Designing a minibinder for GrdX

The target is the GrdX protein from Bacillota, or possibly one domain of it. The site combines a helical stretch, bearing both hydrophobic and acidic side chains, with two neighbouring loops, one of them rich in proline and arginine.

Target sequence: MLVITNNPKVKDYIQRFNLEPRFTIVWVEGYTEDVLAKVRDLCHSGHKLLTHPLTGSIKPNQTPYKTVVLEKLEQESDYDSILTAEISYLKTKEFLEKRPRPKKIELFLEDFAVIDLDFFKSFLYSVGLIK

Starting binder sequence: SEAEKAARDARVAKEARRLLKEFAELLAQYAKAKGKGELERLASKIEAVISKLITLFRKQDELSPEIDSLPAQANSYTFEFIWLVEQN

In silico complex, binder last:
């Protein structure tokens, strides 16, 4: 499985708890929209969404961190994943245009990172990889 | 056991909901406040609530899907707080 993330706490968690045999980390520099752009591109290149790209906030502009789990497909693209990833990216850009990220969000990055890690743990629980 | 996990999830959910209610109330007060001293006092209280929520979410290894909206709501309120701070 591929983990597309900009969150240092997710990367650290995968490494510290020996999850690397199951997960390949695709690190993204930037914010939520940069992660979603990478997810969109990977869905077009034959990956399936295992998590929804908009999980983690009520509105997509409300967090600077994003973690999305993908499965590499061997043959055909998954149309539902491509559509969901495209819509998710476009909605995120639309919300950011109307309500940009405040500069002082940088004072709270750790708080947002903890919450994004919590959603990743919820995925791990749902697939039986943690208790 | 399953019973122990369910009891822990219920306690976490109850405390998270209590803190989120307090957060919403403080945000409403912050949005209406007129003085620098009152704004600073309310900001301190809000930051303490944020810290308590983060500590609560950091301690657990998993949450049931039924309470996933609680961390998302914390993100939303924290974002609103930062936006209000930046407007003052």
């Amino acid at each position: 499985m591929l983990v597309i993330t900009n969150n240092p706490k997710v990367k650290d968690y995968i490494q510290r708890f020996n999850l690397e045999p199951r997960f390949t980390i695709v690190w993204v520099e930037g914010y939520t929209e940069d992660v979603l752009a990478k997810v969109r591109d990977l869905c077009h290149s034959g990956h399936k969404l295992l998590t929804h790209p908009l999980t983690g906030s009520i509105k997509p502009n409300q967090t600077p961190y994003k973690t999305v789990v993908l499965e590499k497909l061997e043959q055909e693209s998954d149309y539902d994943s491509i559509l969901t990833a495209e819509i998710s990216y476009l909605k995120t850009k639309e919300f950011l245009e109307k309500r940009p990220r405040p500069k002082k969000i940088e004072l709270f990055l750790e708080d947002f990172a903890v919450i994004d890690l919590d959603f990743f743990k919820s995925f791990l629980y749902s697939v039986g990889l943690i208790k | 056991s399953e019973a122990e996990k369910a009891a822990r999830d219920a306690r976490v959910a109850k405390e998270a909901r209590r803190l989120l209610k307090e957060f919403a109330e403080l945000l409403a007060q912050y949005a209406k406040a007129k003085g620098k001293g009152e704004l600073e006092r309310l900001a301190s209280k809000i930051e303490a609530v944020i810290s308590k929520l983060i500590t609560l979410f950091r301690k657990q290894d998993e949450l049931s899907p039924e309470i996933d909206s609680l961390p998302a709501q914390a993100n939303s309120y924290t974002f609103e707080f930062i936006w209000l701070v930046e407007q003052n």

The 88-residue binder meets this site mainly through its third helix, with support from the second. All structures and outcomes here are computed, and none rests on a binding measurement. Each variant is made from and compared with the parent, the best design so far, and its edits are kept only if it becomes the new parent. Edited residues always belong to the binder.

1. Problem: A72 rests against target S57, S76 touches target I58 and hydrogen-bonds to Q62, and E80 forms a salt bridge with target R99. What do A72L, S76N and E80Y do? Solution: They are predicted to impair binding greatly, and the binder can no longer be placed reliably. Crowding at the two small positions or loss of the charge pair could be responsible.

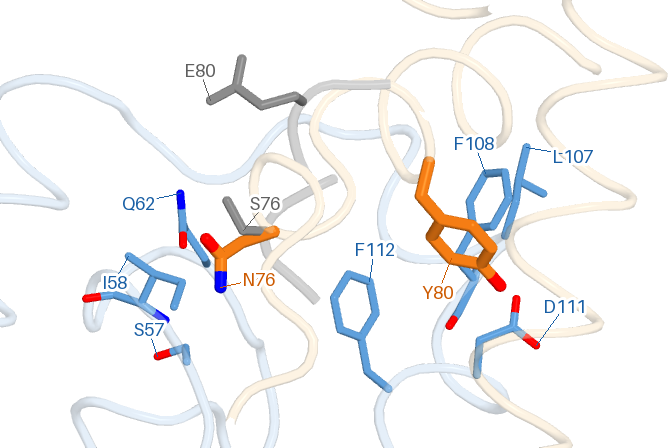
S76N and E80Y near target S57, I58 and Q62, with old side chains in gray, new ones in orange and target residues in blue. Throughout, dashed lines are the polar contacts of just the one model drawn; the discussion ignores those that don't recur across predictions.

2. Problem: Loop residues Q60 and D61 only graze the target around K121, while N75 hydrogen-bonds to the backbone of target G56 and lies against F112 and I115. How does a variant with Q60D, D61L and N75T fare? Solution: Predicted binding is severely impaired, with no dependable pose. N75 has the most contact to lose, making the shorter, branched threonine a plausible but unproven cause.

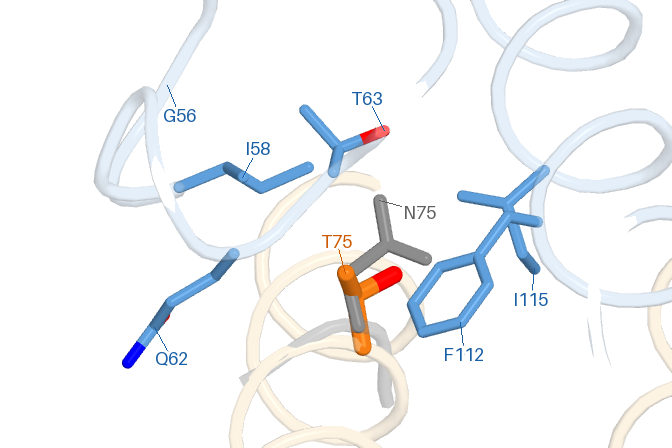
N75T beside target G56, F112 and I115.

3. Problem: D68 brushes target F119 and S122, and I82 sits among target P102, K104, I105, F108 and F112. What follows from D68R and I82Y? Solution: The pair is predicted to improve binding, and this variant becomes the parent. R68 makes a salt bridge with target D118 and a hydrogen bond to S122, while Y82 lies against target P102, K104 and F108. The binder shifts, so that its R58 pairs with target D111 and escapes the like charge of target K9. Better charge matching and the broad ring may both contribute.

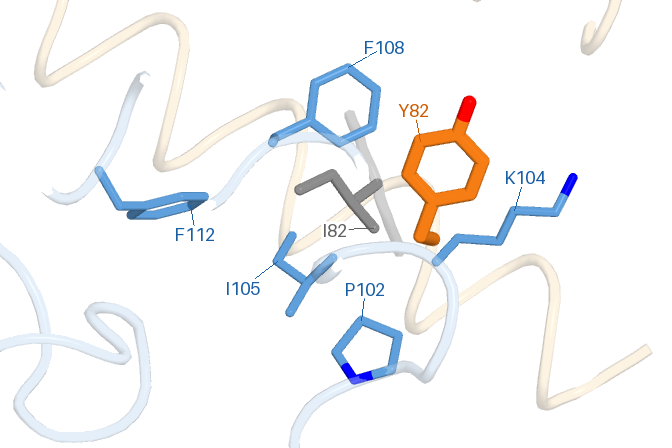
I82Y among target P102, K104 and F108.

4. Problem: N75 now touches target D111 and F112, bonding to the D111 backbone. S76 bonds to target Q62, and Y82 covers target P102, K104 and F108. What is the effect of N75I, S76H and Y82L? Solution: They are predicted to impair binding sharply. No trustworthy pose emerges, and with three interface positions altered together, the loss cannot be assigned to one.

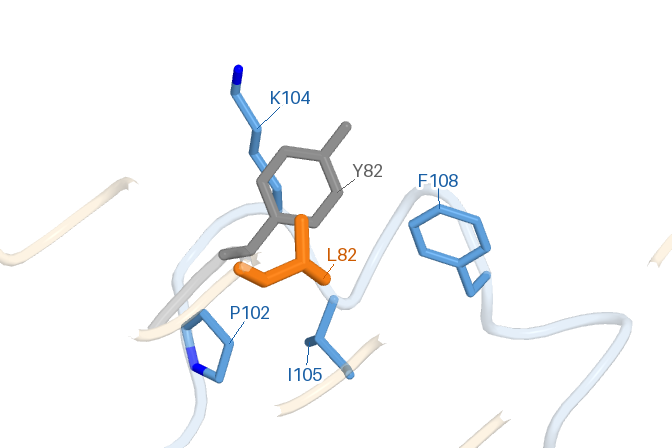
Y82L beside target P102, K104 and F108.

5. Problem: What happens when Y82S alone replaces the ring lying on target P102, K104 and F108? Solution: The edit is predicted to impair binding greatly, leaving the binder's placement uncertain. Serine keeps a hydroxyl but is probably far too small to cover the proline, the lysine's carbon chain and the phenyl ring.

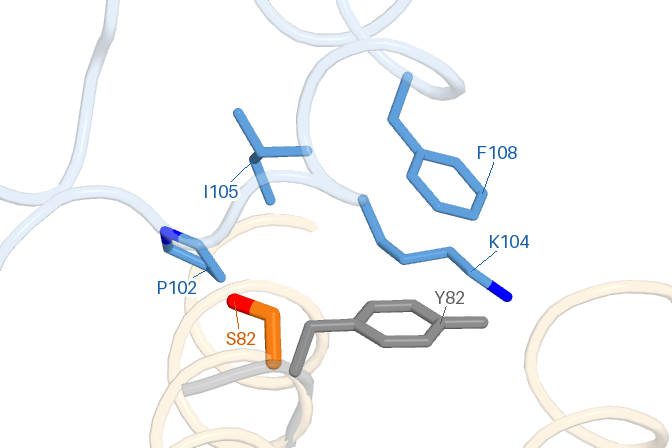
Y82S with target P102, K104, I105 and F108.

6. Problem: R68 engages target D118 and S122, F79 nestles among target N61, Q62, R101, P102 and I105, and Y82 meets target P102, K104 and F108. What do R68H, F79Y and Y82M do? Solution: Together they are predicted to impair binding heavily. H68 keeps the bond to target S122 but loses the salt bridge, Y79 bonds to the backbone of target N61, and M82 keeps tyrosine's neighbours and adds target I105. The pose shifts, separating binder R58 from target D111. The lost charge pairs may outweigh the new contacts.

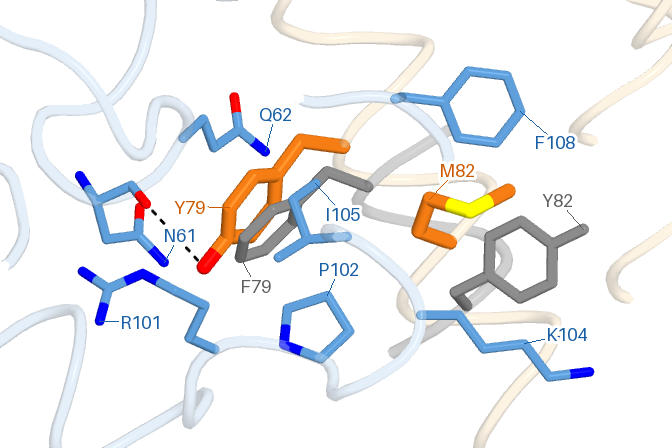
F79Y and Y82M near target N61, Q62, P102 and F108.

7. Problem: R58 pairs with target D111, and F79 lies between the target loops carrying Q62 and P102. How do R58K and F79I compare with the parent? Solution: They are predicted to impair binding markedly, and no reliable complex results. Lysine preserves the charge but has less reach, and branched isoleucine may fit poorly where a flat ring lay. Either could matter.

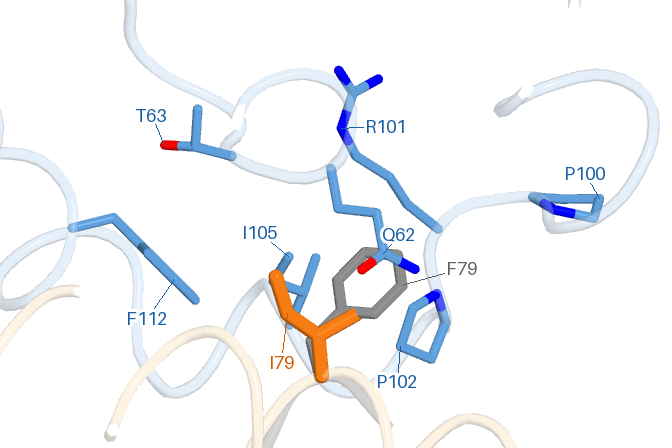
F79I among target Q62, P102 and I105.

8. Problem: Y82Q puts a flexible amide in place of the ring contacting target P102, K104 and F108. What is the result? Solution: Predicted binding is greatly impaired, without a settled pose. Glutamine is longer than serine yet also fails, suggesting that this position needs nonpolar bulk.

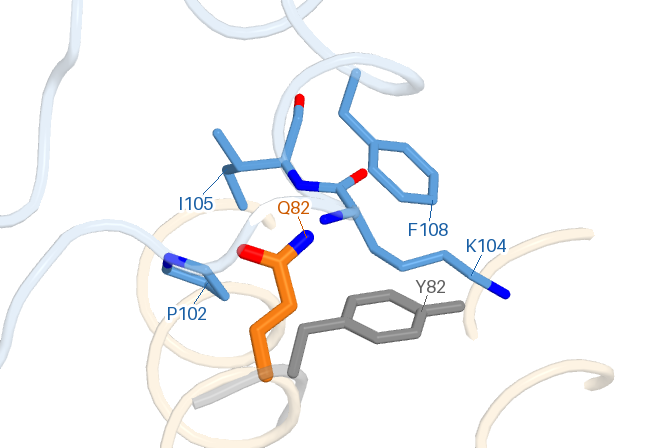
Y82Q beside target P102, K104 and F108.

9. Problem: R68 bonds to target D118 and S122, S76 bonds to target Q62, and F79 touches both target loops. What comes of R68A, S76Y and F79V? Solution: The combination is predicted to impair binding severely, and its contacts cannot be read with confidence. Alanine cannot form the salt bridge, tyrosine may crowd target Q62, and valine probably underfills the space between the loops.

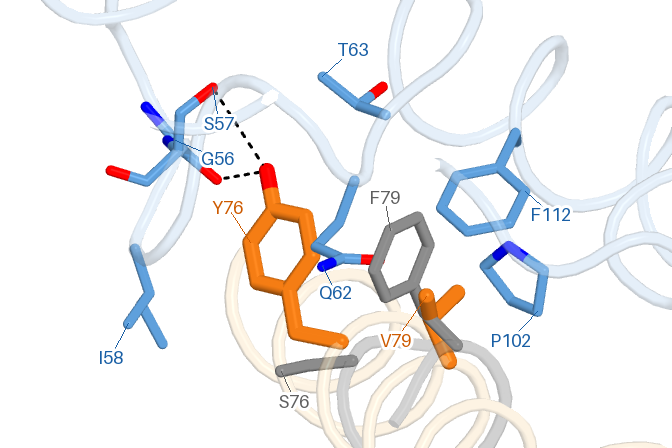
F79V and S76Y near target I58, Q62 and P102.

10. Problem: F79 is surrounded by target N61, Q62, R101, P102 and I105. What does F79D do by itself? Solution: It is predicted to impair binding greatly, with no credible placement of the binder. Although target R101 is nearby, a short, charged side chain is probably costly to bury beside proline and isoleucine.

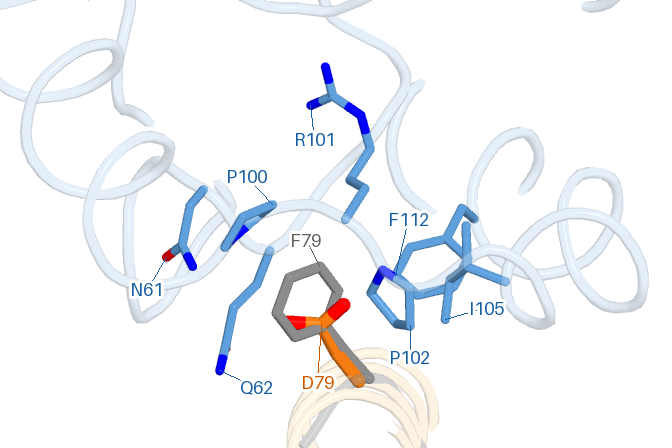
F79D among target Q62, R101, P102 and I105.

11. Problem: I54 touches target F108 and D111, N75 contacts target F112 and bonds to the D111 backbone, and F79 sits between the loops. How do I54M, N75L and F79H fare? Solution: They are predicted to improve binding, and all three pass into the new parent. M54 rests on target F108, L75 trades the hydrogen bond for added contact with target I58, and H79 bonds to the backbone of target N61. Leucine plausibly suits its hydrophobic neighbours, though no edit can be credited alone.

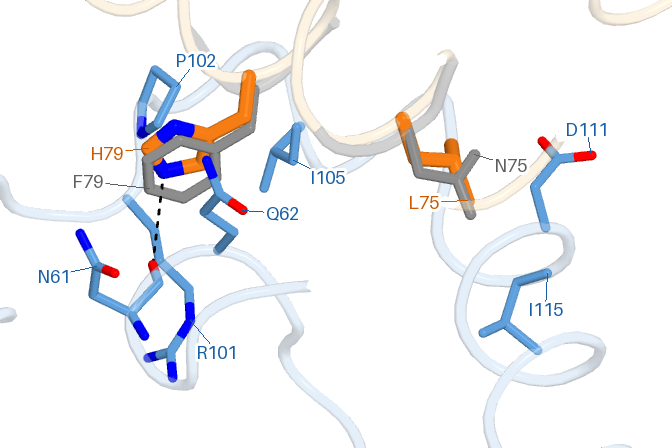
F79H and N75L with target N61, Q62, P102 and D111.

12. Problem: L75 fits against target I58, D111 and F112. What does L75F change? Solution: This edit is predicted to impair binding sharply. The ring reaches target F108 and I115 but gives up I58. Shape seems to matter more than added hydrophobic surface, though the contacts alone do not explain so large a loss.

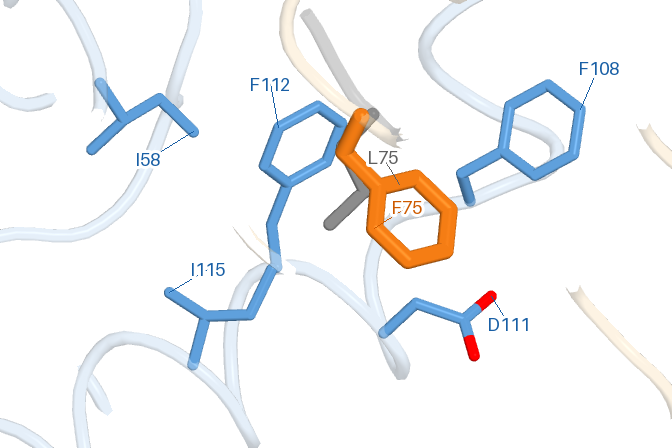
L75F among target I58, F108, D111 and F112.

13. Problem: P71, early in the third helix, touches target I115. What is the effect of P71Y? Solution: It is predicted to improve binding and is carried forward in the new parent. Y71 retains target I115 while leaning on D111 and hydrogen-bonding to it, although binder H79 loses its bond to target N61. Tyrosine probably suits this mixed acidic and hydrophobic surface, and removing proline may also steady the helix.

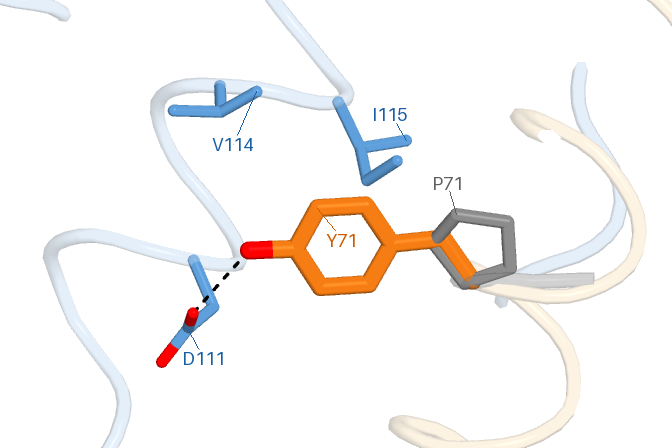
P71Y beside target D111, V114 and I115.

14. Problem: H79 now contacts target Q62, P102 and I105. What follows from H79Y? Solution: Predicted binding is about the same, so the parent stays. Y79 adds hydrogen bonds to target N61 and the backbones of R99 and P100. These may merely replace bonds that the loops would otherwise make to water.

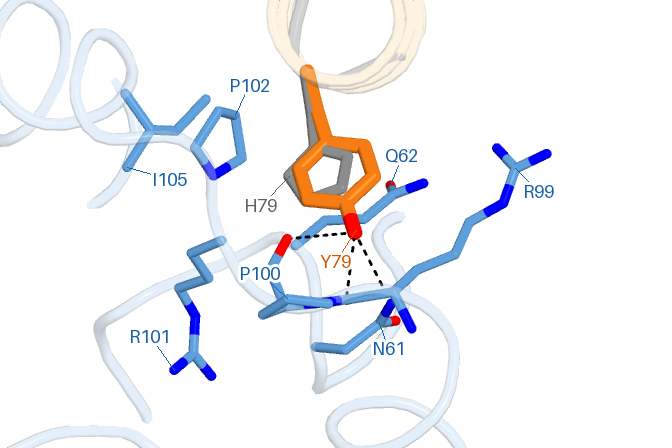
H79Y with target N61, R99, P100 and P102.

15. Problem: L75 meets target I58, D111 and F112, and H79 meets target Q62, P102 and I105. What do L75Y and H79S do? Solution: They are predicted to impair binding greatly. Y75 bonds to target D111 but, like phenylalanine, loses I58. S79 bonds to the backbone of target Q62 but no longer reaches P102 or I105. The new polar contacts apparently cannot make up for the lost packing.

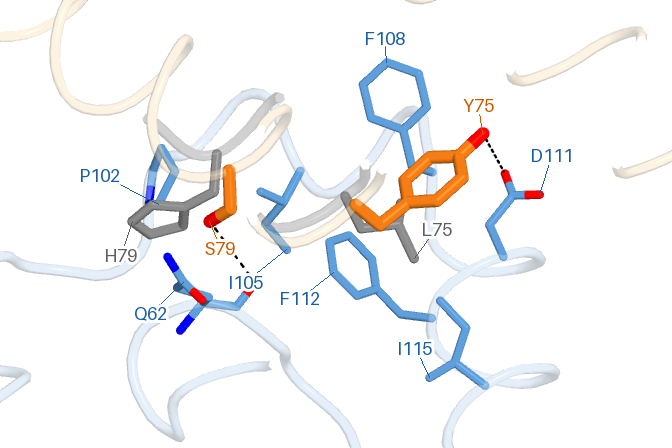
H79S and L75Y near target Q62, P102, D111 and F112.

16. Problem: K59 and L84 make no lasting contact with the target, while H79 lies on target Q62, P102 and I105. How do K59R, H79F and L84N fare? Solution: They leave predicted binding essentially unchanged and are not kept. R59 and N84 stay out of the interface, and F79 spreads across both loops. This hints that the earlier three-edit gain owes more to I54M or N75L than to F79H.

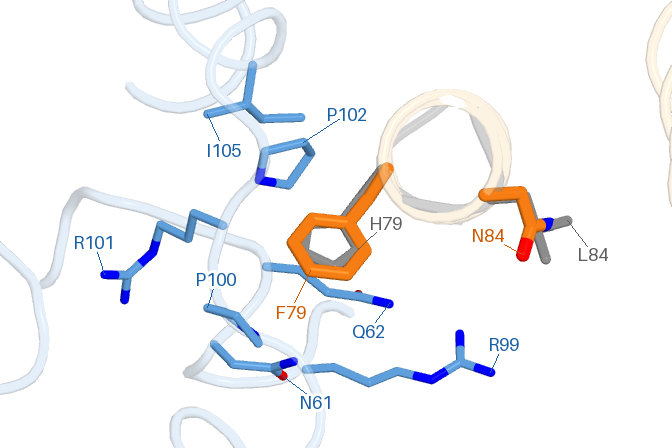
H79F and L84N, with target Q62, R99, P102 and I105.

17. Problem: V12 has no steady partner on the target, S69 skims target S57, and H79 adjoins target Q62, P102 and I105. What comes of V12T, S69D and H79Q? Solution: Binding is predicted to hold level, and the parent remains. T12 and D69 add little or no contact, while Q79 keeps histidine's neighbours and bonds to target Q62. A ring thus seems dispensable here if a neutral side chain has suitable reach and shape.

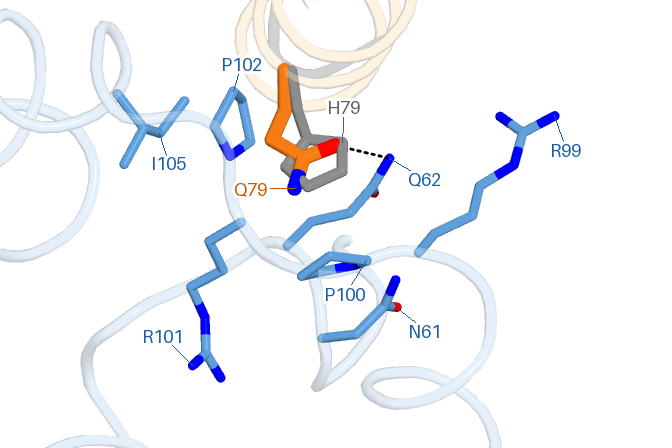
H79Q among target Q62, P102 and I105.

18. Problem: S69 makes only glancing contact with target S57. What does S69E do? Solution: No real change in binding is predicted, so the edit is not kept. E69 hydrogen-bonds to target S57, and binder H79 regains its bond to the target N61 backbone. A bond at the rim may barely repay the cost of fixing a flexible glutamate in place.

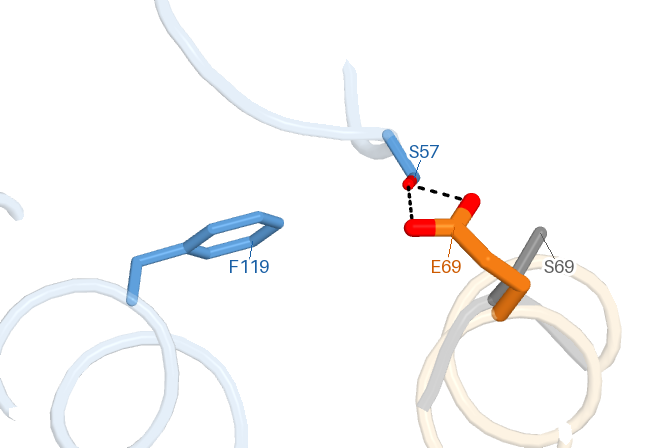
S69E near target S57 and F119.

The best design is variant 13, which carries I54M, D68R, P71Y, N75L, F79H and I82Y. It is predicted to bind far better than the start, and its interface is modelled with confidence.

Final binder sequence: SEAEKAARDARVAKEARRLLKEFAELLAQYAKAKGKGELERLASKIEAVISKLMTLFRKQDELSPEIRSLYAQALSYTHEFYWLVEQN

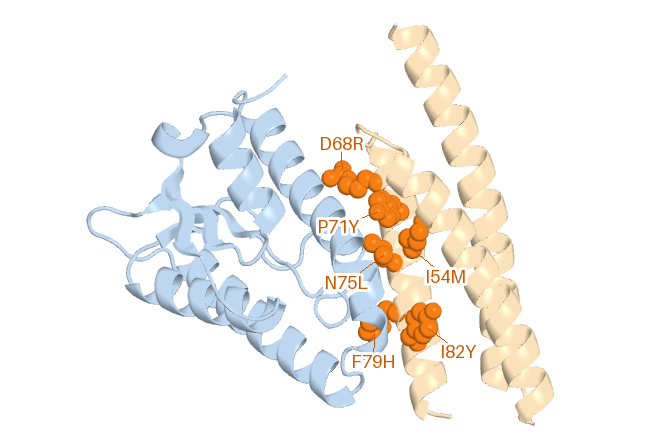
The whole final complex, with the target in pale blue, the binder in pale orange and side chains that differ from the start as orange spheres.

The predictions favor a binder whose third helix covers the target's hydrophobic patch with well-fitted side chains. Leucine at 75 spans target I58 and F112, and tyrosine at 82 covers target P102, K104 and F108, with binder I50, M54 and T78 also gathered on F108. Position 79 accepts histidine, phenylalanine, tyrosine or glutamine, all of which reach target P102 and I105. Around this core, the favored design meets target D111 with arginine at 58 and tyrosine at 71, target D118 with arginine at 68, and target Q62 with a small serine at 76.

The predictions disfavor serine or glutamine at 82, aspartate at 79 and an aromatic ring at 75. Other short or branched residues at 79, larger ones at 76 and removal of either arginine also look risky, though these appear only alongside other edits. Extra hydrogen bonds to the target's loops bring no predicted gain, so the close packing is the first thing to preserve.